Substitutions in a nanobody against an aldehyde-activating protein

The target, an aldehyde-activating protein from Pseudomonadota: MNVTGGCLCKAVRFEIAAAPITARTCWCRLCQYVGAGSATVNVVFPKSAAKVTGSSAVYRCIADSGAHMNRSFCATCGTHLFSEAEERPHLLIVRAGTLDDPEIGKPEMTIWTKTAPSWACFDPALPQHEGPAPPAK

The starting binder, a nanobody (VHH) of 117 residues: QVQLQESGGGLVQAGGSLRLSCKASGITDSIKITTWYRQAPGKERELVALISRDGDKYTVDSVKGRFTISRDNVQNTVYLEMNNLKPEDTAVYYCNALDRWNLGEYWGQGTQVTVSS

The two are predicted to dock like this:
């Protein structure tokens, strides 16, 4: 599978030679800042399968967990594109809205519902979690 | 937790064929993507082919048409069928798995493939 996408102005483009590992709708407060009044759908890919052209701006932060997060966005058009934890360098997280085919980003669950505003709508067919995704075992 | 065991490497003459196997054990239902990498002496590890749990496949251009990746869900094994081997294919081949739940990464120990002219 060859997944493609980029920012609104096309200054940053990507190709990913893999299907997503998973996708999740996240209502944590940080994702709400990215989602402009909504959740962010975060699509997880193997970093090694991704090829990015163009230069994005990066906002570096330390999450409450201590993770060193690099959040990439287009400095020209403002589109948020990626996030990466330095502690998990094998992963690239892509904002579903940047995908040329948004159906590839279909989420498998909704997380951090505890911090969603009262007017948020959730897909009732998907598992919901008040906090982070639970561990598999 | 997932463990990966590669097999099927060896010495082969140019033009020959090998089939590599990557058998997974442990919590194998969690594996979403299995990838074959290779690393030649003095070079960076490079992606060769990958296969998703749903059957989506990718093979890099340099081996396209010669290498085929496949999976057997009953045996929890991913294969790399390598045909028309060239000396340039000489490398240690590594199996890698990415899980969908904990988003972890698992590696095998590698298997040597040597293609003589």
């Amino acid at each position: 599978m060859n997944v493609t996408g980029g920012c609104l102005c096309k200054a940053v483009r990507f190709e990913i030679a893999a299907a997503p590992i998973t996708a999740r709708t996240c209502w944590c407060r940080l994702c709400q800042y990215v989602g402009a009044g909504s959740a962010t759908v975060n699509v997880v890919f193997p970093k090694s399968a991704a090829k990015v052209t163009g230069s994005s701006a990066v906002y570096r932060c330390i999450a409450d967990s201590g993770a060193h997060m690099n959040r990439s966005f287009c400095a020209t058009c403002g589109t948020h594109l990626f996030s990466e934890a330095e502690e998990r360098p094998h992963l690239l997280i892509v904002r579903a809205g940047t995908l040329d085919d948004p159906e590839i980003g279909k989420p498998e669950m909704t997380i951090w519902t505890k911090t969603a505003p009262s007017w948020a709508c959730f897909d009732p067919a998907l598992p919901q979690h008040e906090g982070p995704a639970p561990p598999a075992k | 937790q997932v463990q990966l065991q590669e097999s099927g490497g060896g010495l082969v003459q140019a033009g020959g064929s090998l089939r590599l196997s990557c058998k997974a054990s442990g919590i194998t239902d969690s594996i979403k993507i299995t990838t074959w990498y290779r690393q030649a002496p003095g070079k960076e590890r490079e992606l060769v082919a990958l296969i998703s749990r749903d059957g989506d496949k990718y093979t890099v251009d340099s081996v396209k048409g010669r290498f085929t990746i496949s999976r057997d869900n009953v045996q929890n094994t991913v294969y790399l069928e390598m045909n028309n081997l060239k000396p340039e294919d000489t490398a240690v081949y590594y199996c890698n798995a990415l899980d969908r739940w904990n988003l972890g990464e698992y590696w095998g120990q590698g298997t040597q493939v040597t293609v003589s002219s």

Residues are numbered sequentially along each chain, without an antibody numbering scheme. Every structure and every change in binding described here comes from calculation on predicted interfaces, and none is measured.

The site centers on target strand residues I21, T22, R24, V44, P46 and L91, along with S48 and A49 in a helix. Around them lie loop residues: M1, A17 to A19, R88, H90, E108, M109 and the C-terminal tail from A133 to K137. The binder's CDR3 spans the strands, the R88 loop and the tail. Its CDR1 reaches target I21, P46 and K137, its CDR2 lies by M1, A17 and A18, and its framework residues Y37 and L47 meet target S48.

Each mutant is built on, and compared with, the best design so far, called the incumbent. Substitutions always refer to the binder.

1. L98H/L103S/E105A changes three CDR3 residues. L98 packs against target I21, P46 and H90, L103 against V44 and L91, and E105 against H90; the backbone of L103 also hydrogen-bonds to H90. The modelled interaction gets much weaker, and no reliable binding arrangement emerges. Replacing two leucines with polar residues probably strips the cover from a nonpolar patch, although the three effects cannot be separated.

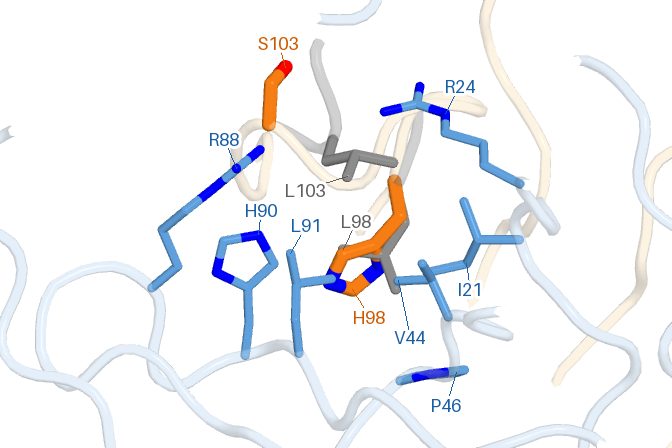
L98H and L103S near target I21, V44, P46, H90 and L91, with old side chains in gray, new ones in orange and target residues in blue. These views use one predicted model apiece and draw its polar contacts as dashes; a bond that most other predictions lack is treated as absent in the text.

2. I27E/L50V/E105H touches all three CDRs. I27 in CDR1 rests on target K137, L50 in CDR2 on A18, and E105 on H90. The calculation strongly disfavors this mutant and cannot place it on the target with confidence. A glutamate might be expected to pair with K137, but any such benefit is not enough here. The shorter valine or the new histidine could equally be responsible.

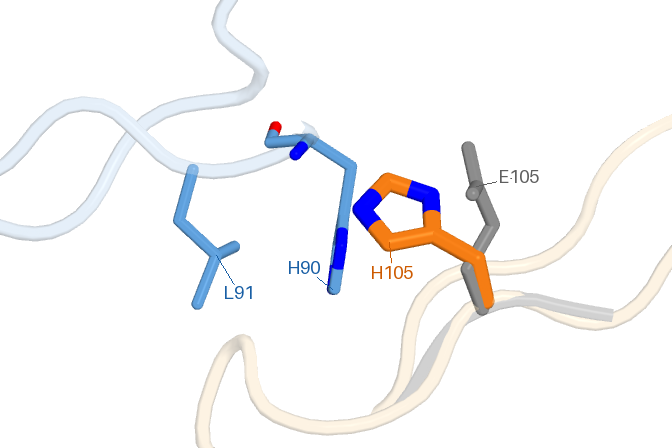
E105H beside target H90 and L91.

3. R100L replaces a CDR3 arginine that only grazes target I21, T22 and R24. The mutant is a far poorer predicted binder, with no dependable pose. Such light contacts do not explain so large a loss. One possibility is that a branched, nonpolar side chain fits badly at this point in the loop, near the charged target E108.

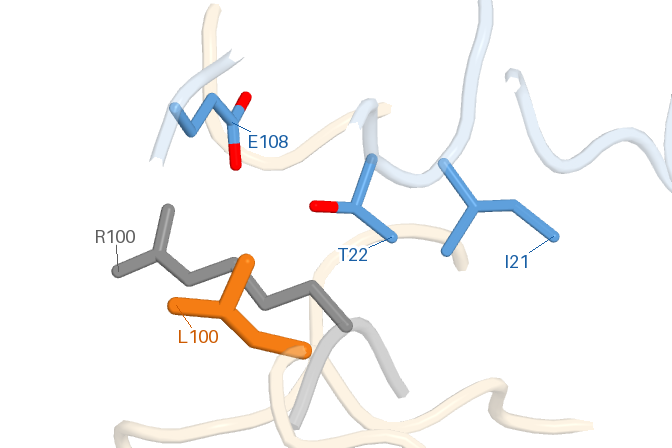
R100L with target I21, T22 and E108.

4. I33D puts an acid in CDR1, where isoleucine packs against target P46. The modelled interaction weakens sharply, and the binding geometry becomes uncertain. Since this is a single substitution, the loss belongs to position 33. A carboxylate would have to shed water to sit against a proline ring that offers no compensating hydrogen bond, so the position probably needs a nonpolar side chain of suitable shape.

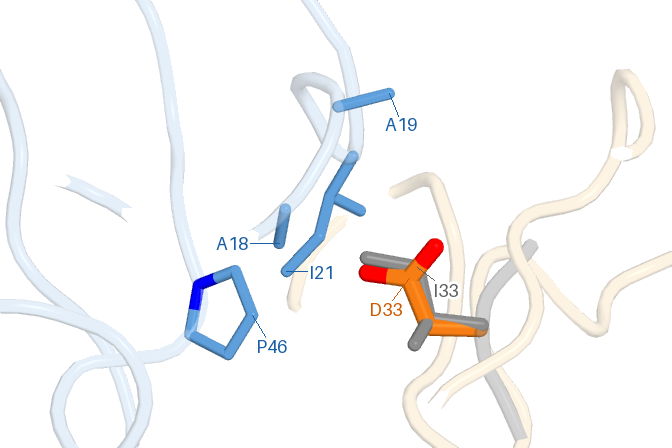
I33D among target A18, A19, I21 and P46.

5. K32Y/D56F/E105N introduces two aromatic rings and an amide. Beforehand, K32 in CDR1 lies against target I21, D56 in CDR2 against M1, and E105 against H90. The combination is heavily disfavored by the calculation, which finds no convincing complex. Three charges disappear while two bulky rings arrive, so either crowding or altered electrostatics could be the cause.

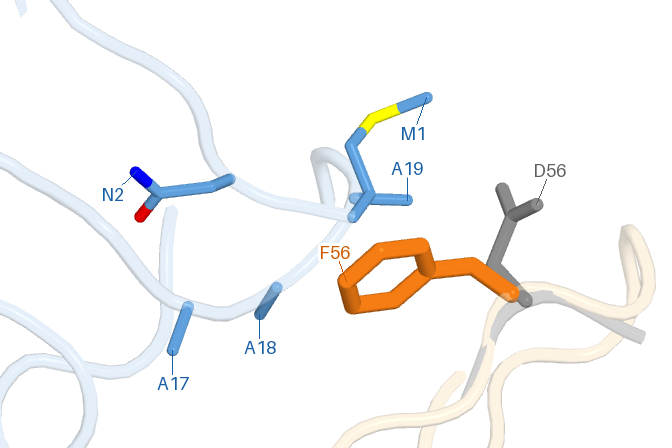
D56F next to target M1, N2 and A17 to A19.

6. K32M/W101Y/L103Y alters one CDR1 residue and two in CDR3. K32 touches target I21, W101 packs on A136 and makes a backbone hydrogen bond to R24, and L103 covers V44 and L91 while its backbone bonds to H90. The result is a much poorer predicted binder whose position on the target is unresolved. Tyrosine may not fit the space that L103 fills, and methionine lacks the charge of K32, but neither idea is tested alone.

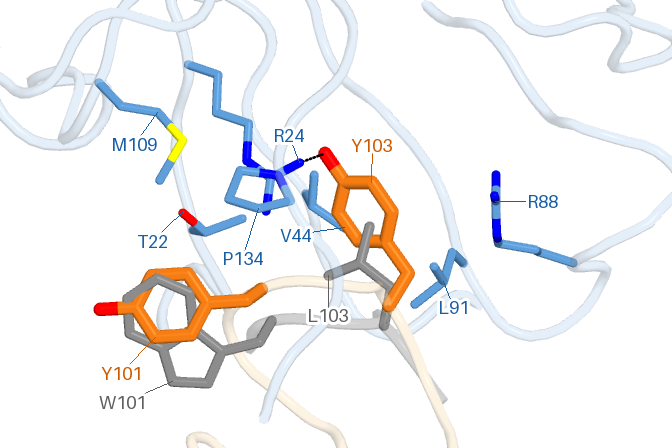
L103Y and W101Y with target R24, V44, R88, L91, M109 and P134.

7. E105Y changes only the CDR3 glutamate that lies against target H90. The modelled interaction gets far weaker, and no trustworthy pose remains. Tyrosine can stack on histidine in principle, but there is no sign of that here. In this version of CDR3, the glutamate's shape or charge may help to seat the loop beside H90.

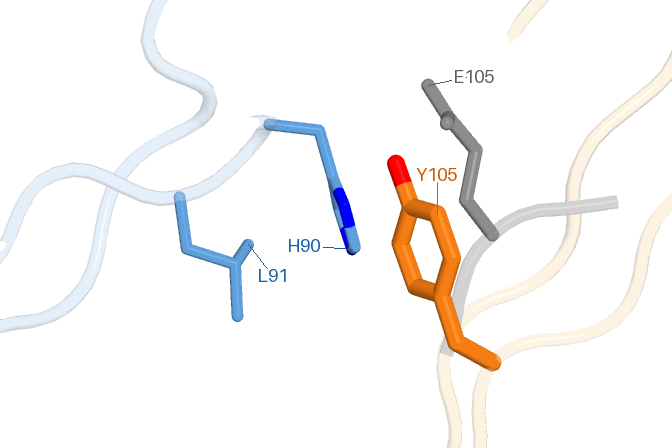
E105Y beside target H90 and L91.

8. W101L shrinks the CDR3 residue that packs on target A136 and bonds through its backbone to R24. The calculation strongly favors the mutant, which becomes the incumbent. Leucine keeps both contacts. Elsewhere, binder K32 gains a hydrogen bond to the backbone of target P20, and binder N102 loses its bond to the backbone of A136. A smaller nonpolar side chain plausibly lets the loop settle more easily between R24 and the tail, though the contacts alone hardly account for the size of the gain.

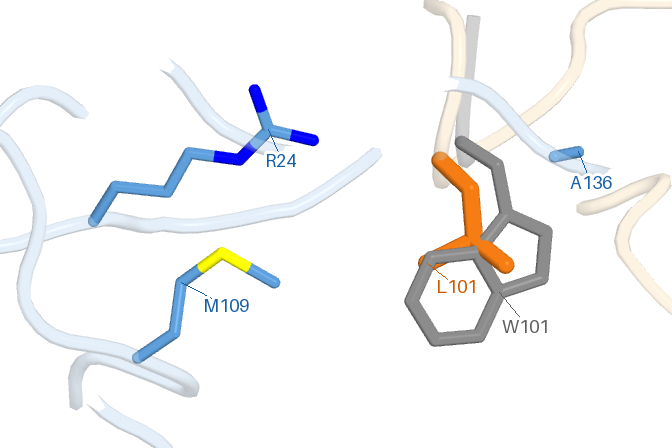
W101L with target R24, M109 and A136.

9. S30F/I33S/K57N changes two CDR1 residues and one in CDR2. S30 only brushes target A136 and K57 only brushes M1, whereas I33 now packs against both I21 and P46. Predicted binding is much weaker, and the model cannot settle on a complex. Losing the nonpolar bulk of I33 is a reasonable suspect, given mutant 4, but the other two substitutions may contribute.

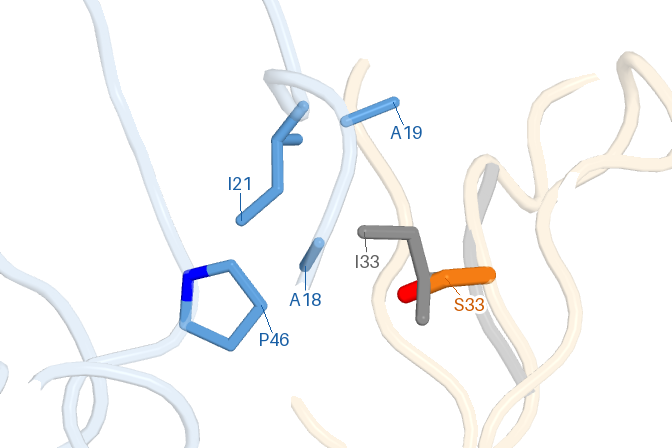
I33S among target A18, A19, I21 and P46.

10. N102Y replaces a CDR3 asparagine that touches target P135 and makes a backbone hydrogen bond to R88. This mutant is a poorer predicted binder. The tyrosine packs on P134 instead, the R88 bond is gone, and binder K32 loses its bond to target P20. The ring seems to shift the loop, gaining a contact with the tail at the cost of hydrogen bonds.

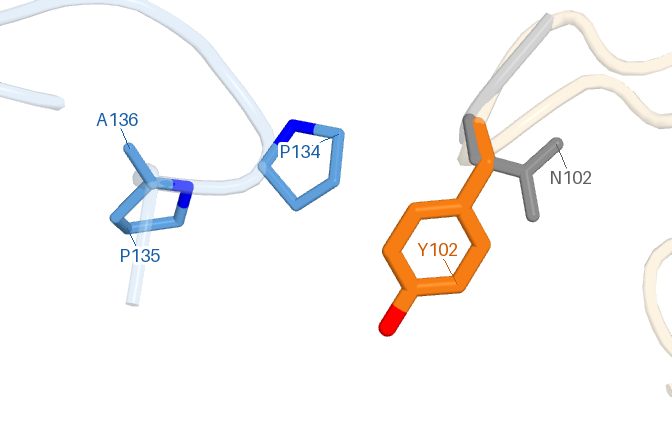
N102Y against target P134, P135 and A136.

11. E105Q removes the charge from the residue next to target H90 while keeping almost the same shape. The modelled interaction gets much weaker. Glutamine still packs on H90, but binder L98 no longer does. This suggests that positions 98 and 105 are coupled: with the rest of CDR3 as it stands, a small change at one disturbs the other.

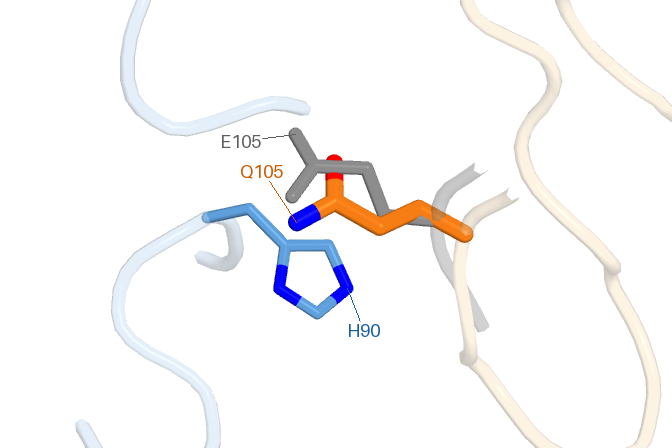
E105Q beside target H90.

12. L98I/R100G/E105Q combines three CDR3 substitutions. In the incumbent, L98 touches target I21, P46 and H90, and E105 touches H90. R100 packs on I21, forms a salt bridge with E108 and bonds through its backbone to R24. The mutant is favored by the calculation, and all three substitutions are carried forward. I98 keeps I21 and H90 and trades P46 for L91, G100 keeps the R24 bond, and Q105 stays on H90. Binder K32 takes over the salt bridge with target E108 and gives up its bond to P20, while binder L47 loses contact with S48. Because E105Q alone is strongly disfavored on the same incumbent, the gain must involve L98I, R100G or both. Isoleucine may restore the packing around H90, and glycine may leave room for K32 to reach E108.

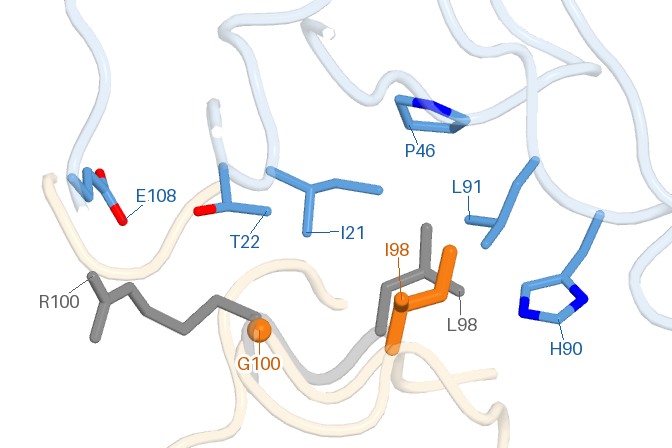
L98I and R100G with target I21, T22, P46, H90, L91 and E108.

13. I27L/K32N/D99Y changes CDR1 and CDR3. I27 rests on target K137, and D99 has only marginal contact with I21 and A136. K32 packs on I21, hydrogen-bonds to its backbone and pairs with E108. The modelled interaction is far weaker, with no credible pose. Asparagine is too short and lacks the charge to reproduce what lysine does, which is a likely cause, although the large tyrosine at 99 could also disrupt the loop.

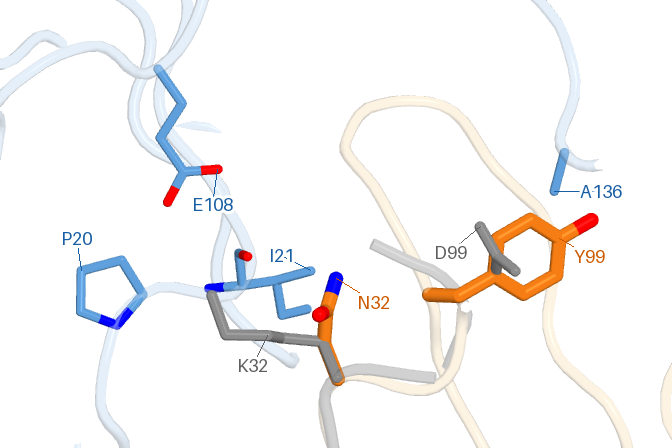
K32N and D99Y with target P20, I21, E108 and A136.

14. S30I/L101N/N102E alters residues facing the target's tail. S30 skims A136, L101 packs on A136, and N102 packs on P135 and A136; the backbones of L101 and N102 bond to R24 and R88, respectively. The calculation disfavors the mutant by a wide margin. I30 still only skims A136, and N101 keeps the leucine's contacts and adds a hydrogen bond to the backbone of P134. E102, however, retains only P135, and binder I27 leaves K137. As in mutant 10, replacing N102 coincides with losing the R88 bond, which an extra bond to the tail apparently cannot offset.

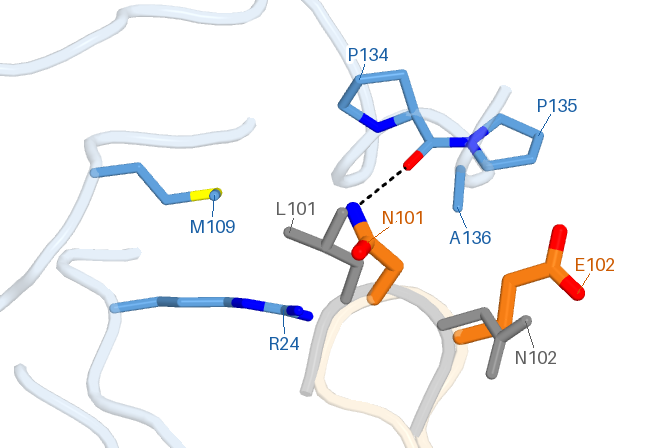
L101N and N102E with target R24, M109 and P134 to A136.

15. I33F/Y58R/G104I changes one residue in each CDR. I33 packs on target I21 and P46, Y58 packs on A17, and G104 is only just in reach of H90. The mutant is a much poorer predicted binder. F33 touches A18, A19 and I21 but leaves P46, R58 touches N2 and A17, and I104 gains nothing at H90. Binder K32 also loses its salt bridge with target E108. The phenyl ring may push CDR1 out of place, though no substitution is isolated here. Touching more target residues need not mean fitting better.

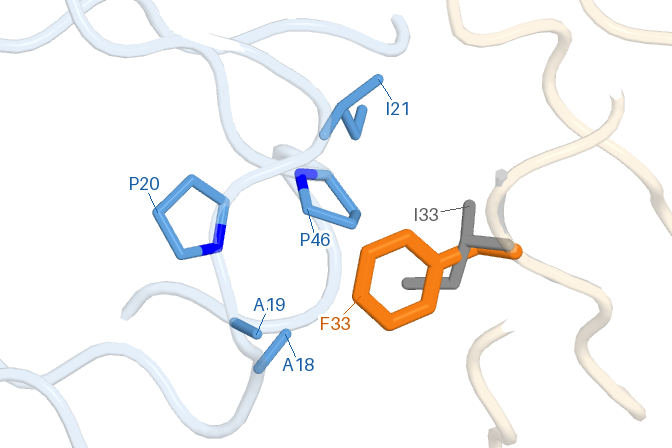
I33F among target A18 to I21 and P46.

16. Y58S trims the CDR2 tyrosine that lies against target A17. The modelled interaction gets stronger, and this mutant becomes the incumbent. Serine replaces the packing contact with a hydrogen bond to the backbone of A17. An alanine in a loop offers a large ring little to hold, so a short polar side chain that reaches the main chain is probably the better match.

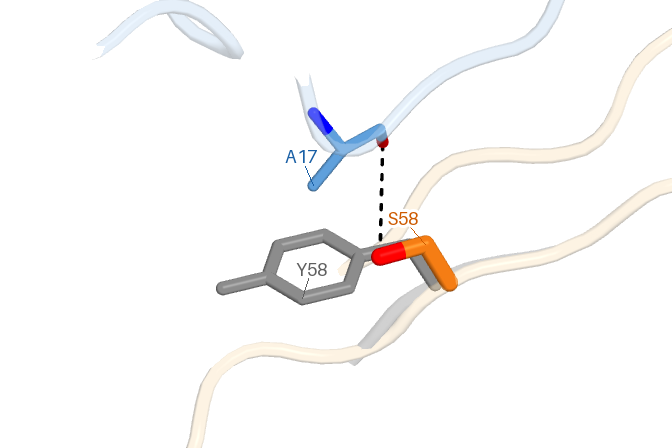
Y58S beside target A17.

17. K32N/L50M/L103I again changes all three CDRs. K32 engages target I21 and E108, L50 packs on A18, and L103 covers V44 and L91 with its backbone bonded to H90. The calculation strongly disfavors the combination and yields no reliable arrangement. K32N is shared with mutant 13, which again points to the lost salt bridge. The other two substitutions stay nonpolar, but their different shapes may matter too.

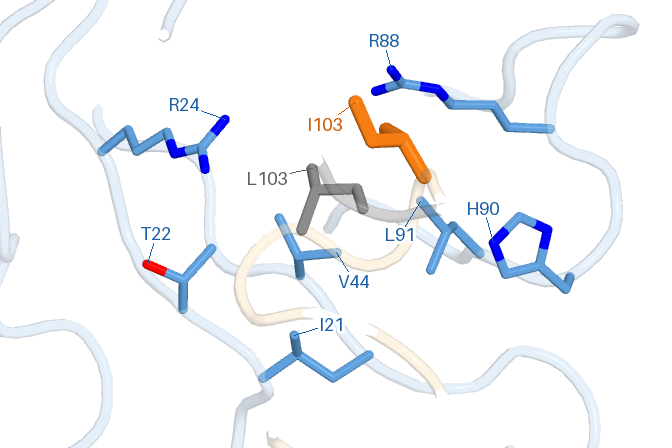
L103I with target I21, V44, R88, H90 and L91.

18. I27T places a smaller, polar residue in CDR1, where isoleucine rests on target K137. The modelled interaction is essentially unchanged, and the incumbent stays. Threonine makes only faint contact with K137, which suggests that packing against this terminal lysine contributes little.

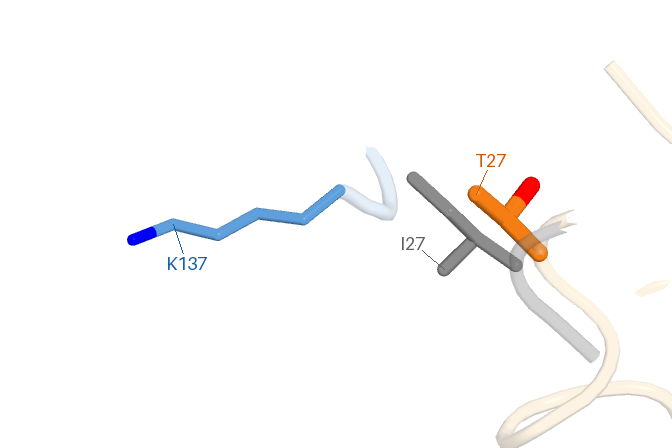
I27T beside target K137.

The best design overall is mutant 16, which carries Y58S/L98I/R100G/W101L/E105Q: QVQLQESGGGLVQAGGSLRLSCKASGITDSIKITTWYRQAPGKERELVALISRDGDKSTVDSVKGRFTISRDNVQNTVYLEMNNLKPEDTAVYYCNAIDGLNLGQYWGQGTQVTVSS

It is a far better predicted binder than the starting nanobody, and its interface is modelled with confidence.

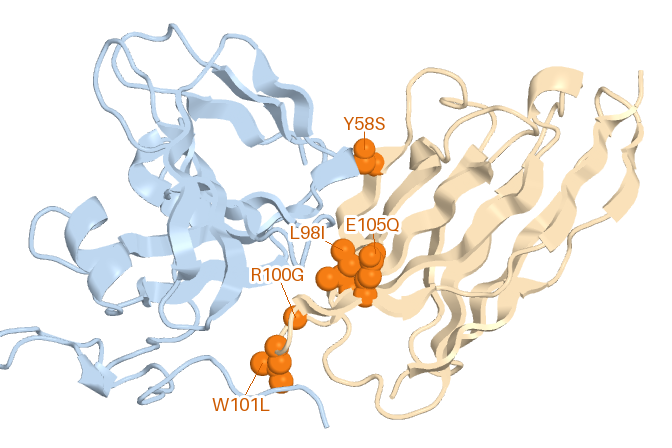
The whole final complex, with the target in pale blue, the binder in pale orange and the side chains that differ from the start as orange spheres.

The predictions favor a binder that covers the target's nonpolar patch of I21, V44, P46 and L91 with medium-sized aliphatic side chains, supplied here by I33, I98 and L103. Charge at 33 is strongly disfavored even alone, and every combination that changes 33 or 103 also fares badly. CDR3 holds on through backbone hydrogen bonds, from G100 and L101 to target R24, from N102 to R88 and from L103 to H90. Leucine is preferred to tryptophan at 101, and asparagine to tyrosine at 102. Positions 98, 100 and 105 are best treated as a set, since glutamine at 105 is favored only alongside I98 and G100.

Around this core, the predictions favor keeping a long, positive side chain at 32 to reach target I21 and E108, and a small hydrogen-bonding one at 58 for the backbone of A17. Binder L50 and D56 remain against the target's N-terminal residues and Y37 and L47 against S48, though none is tested alone, while position 27 tolerates threonine. The things to avoid are polar groups on the nonpolar patch, new aromatic rings in CDR3, and contacts with the tail that cost the R88 hydrogen bond.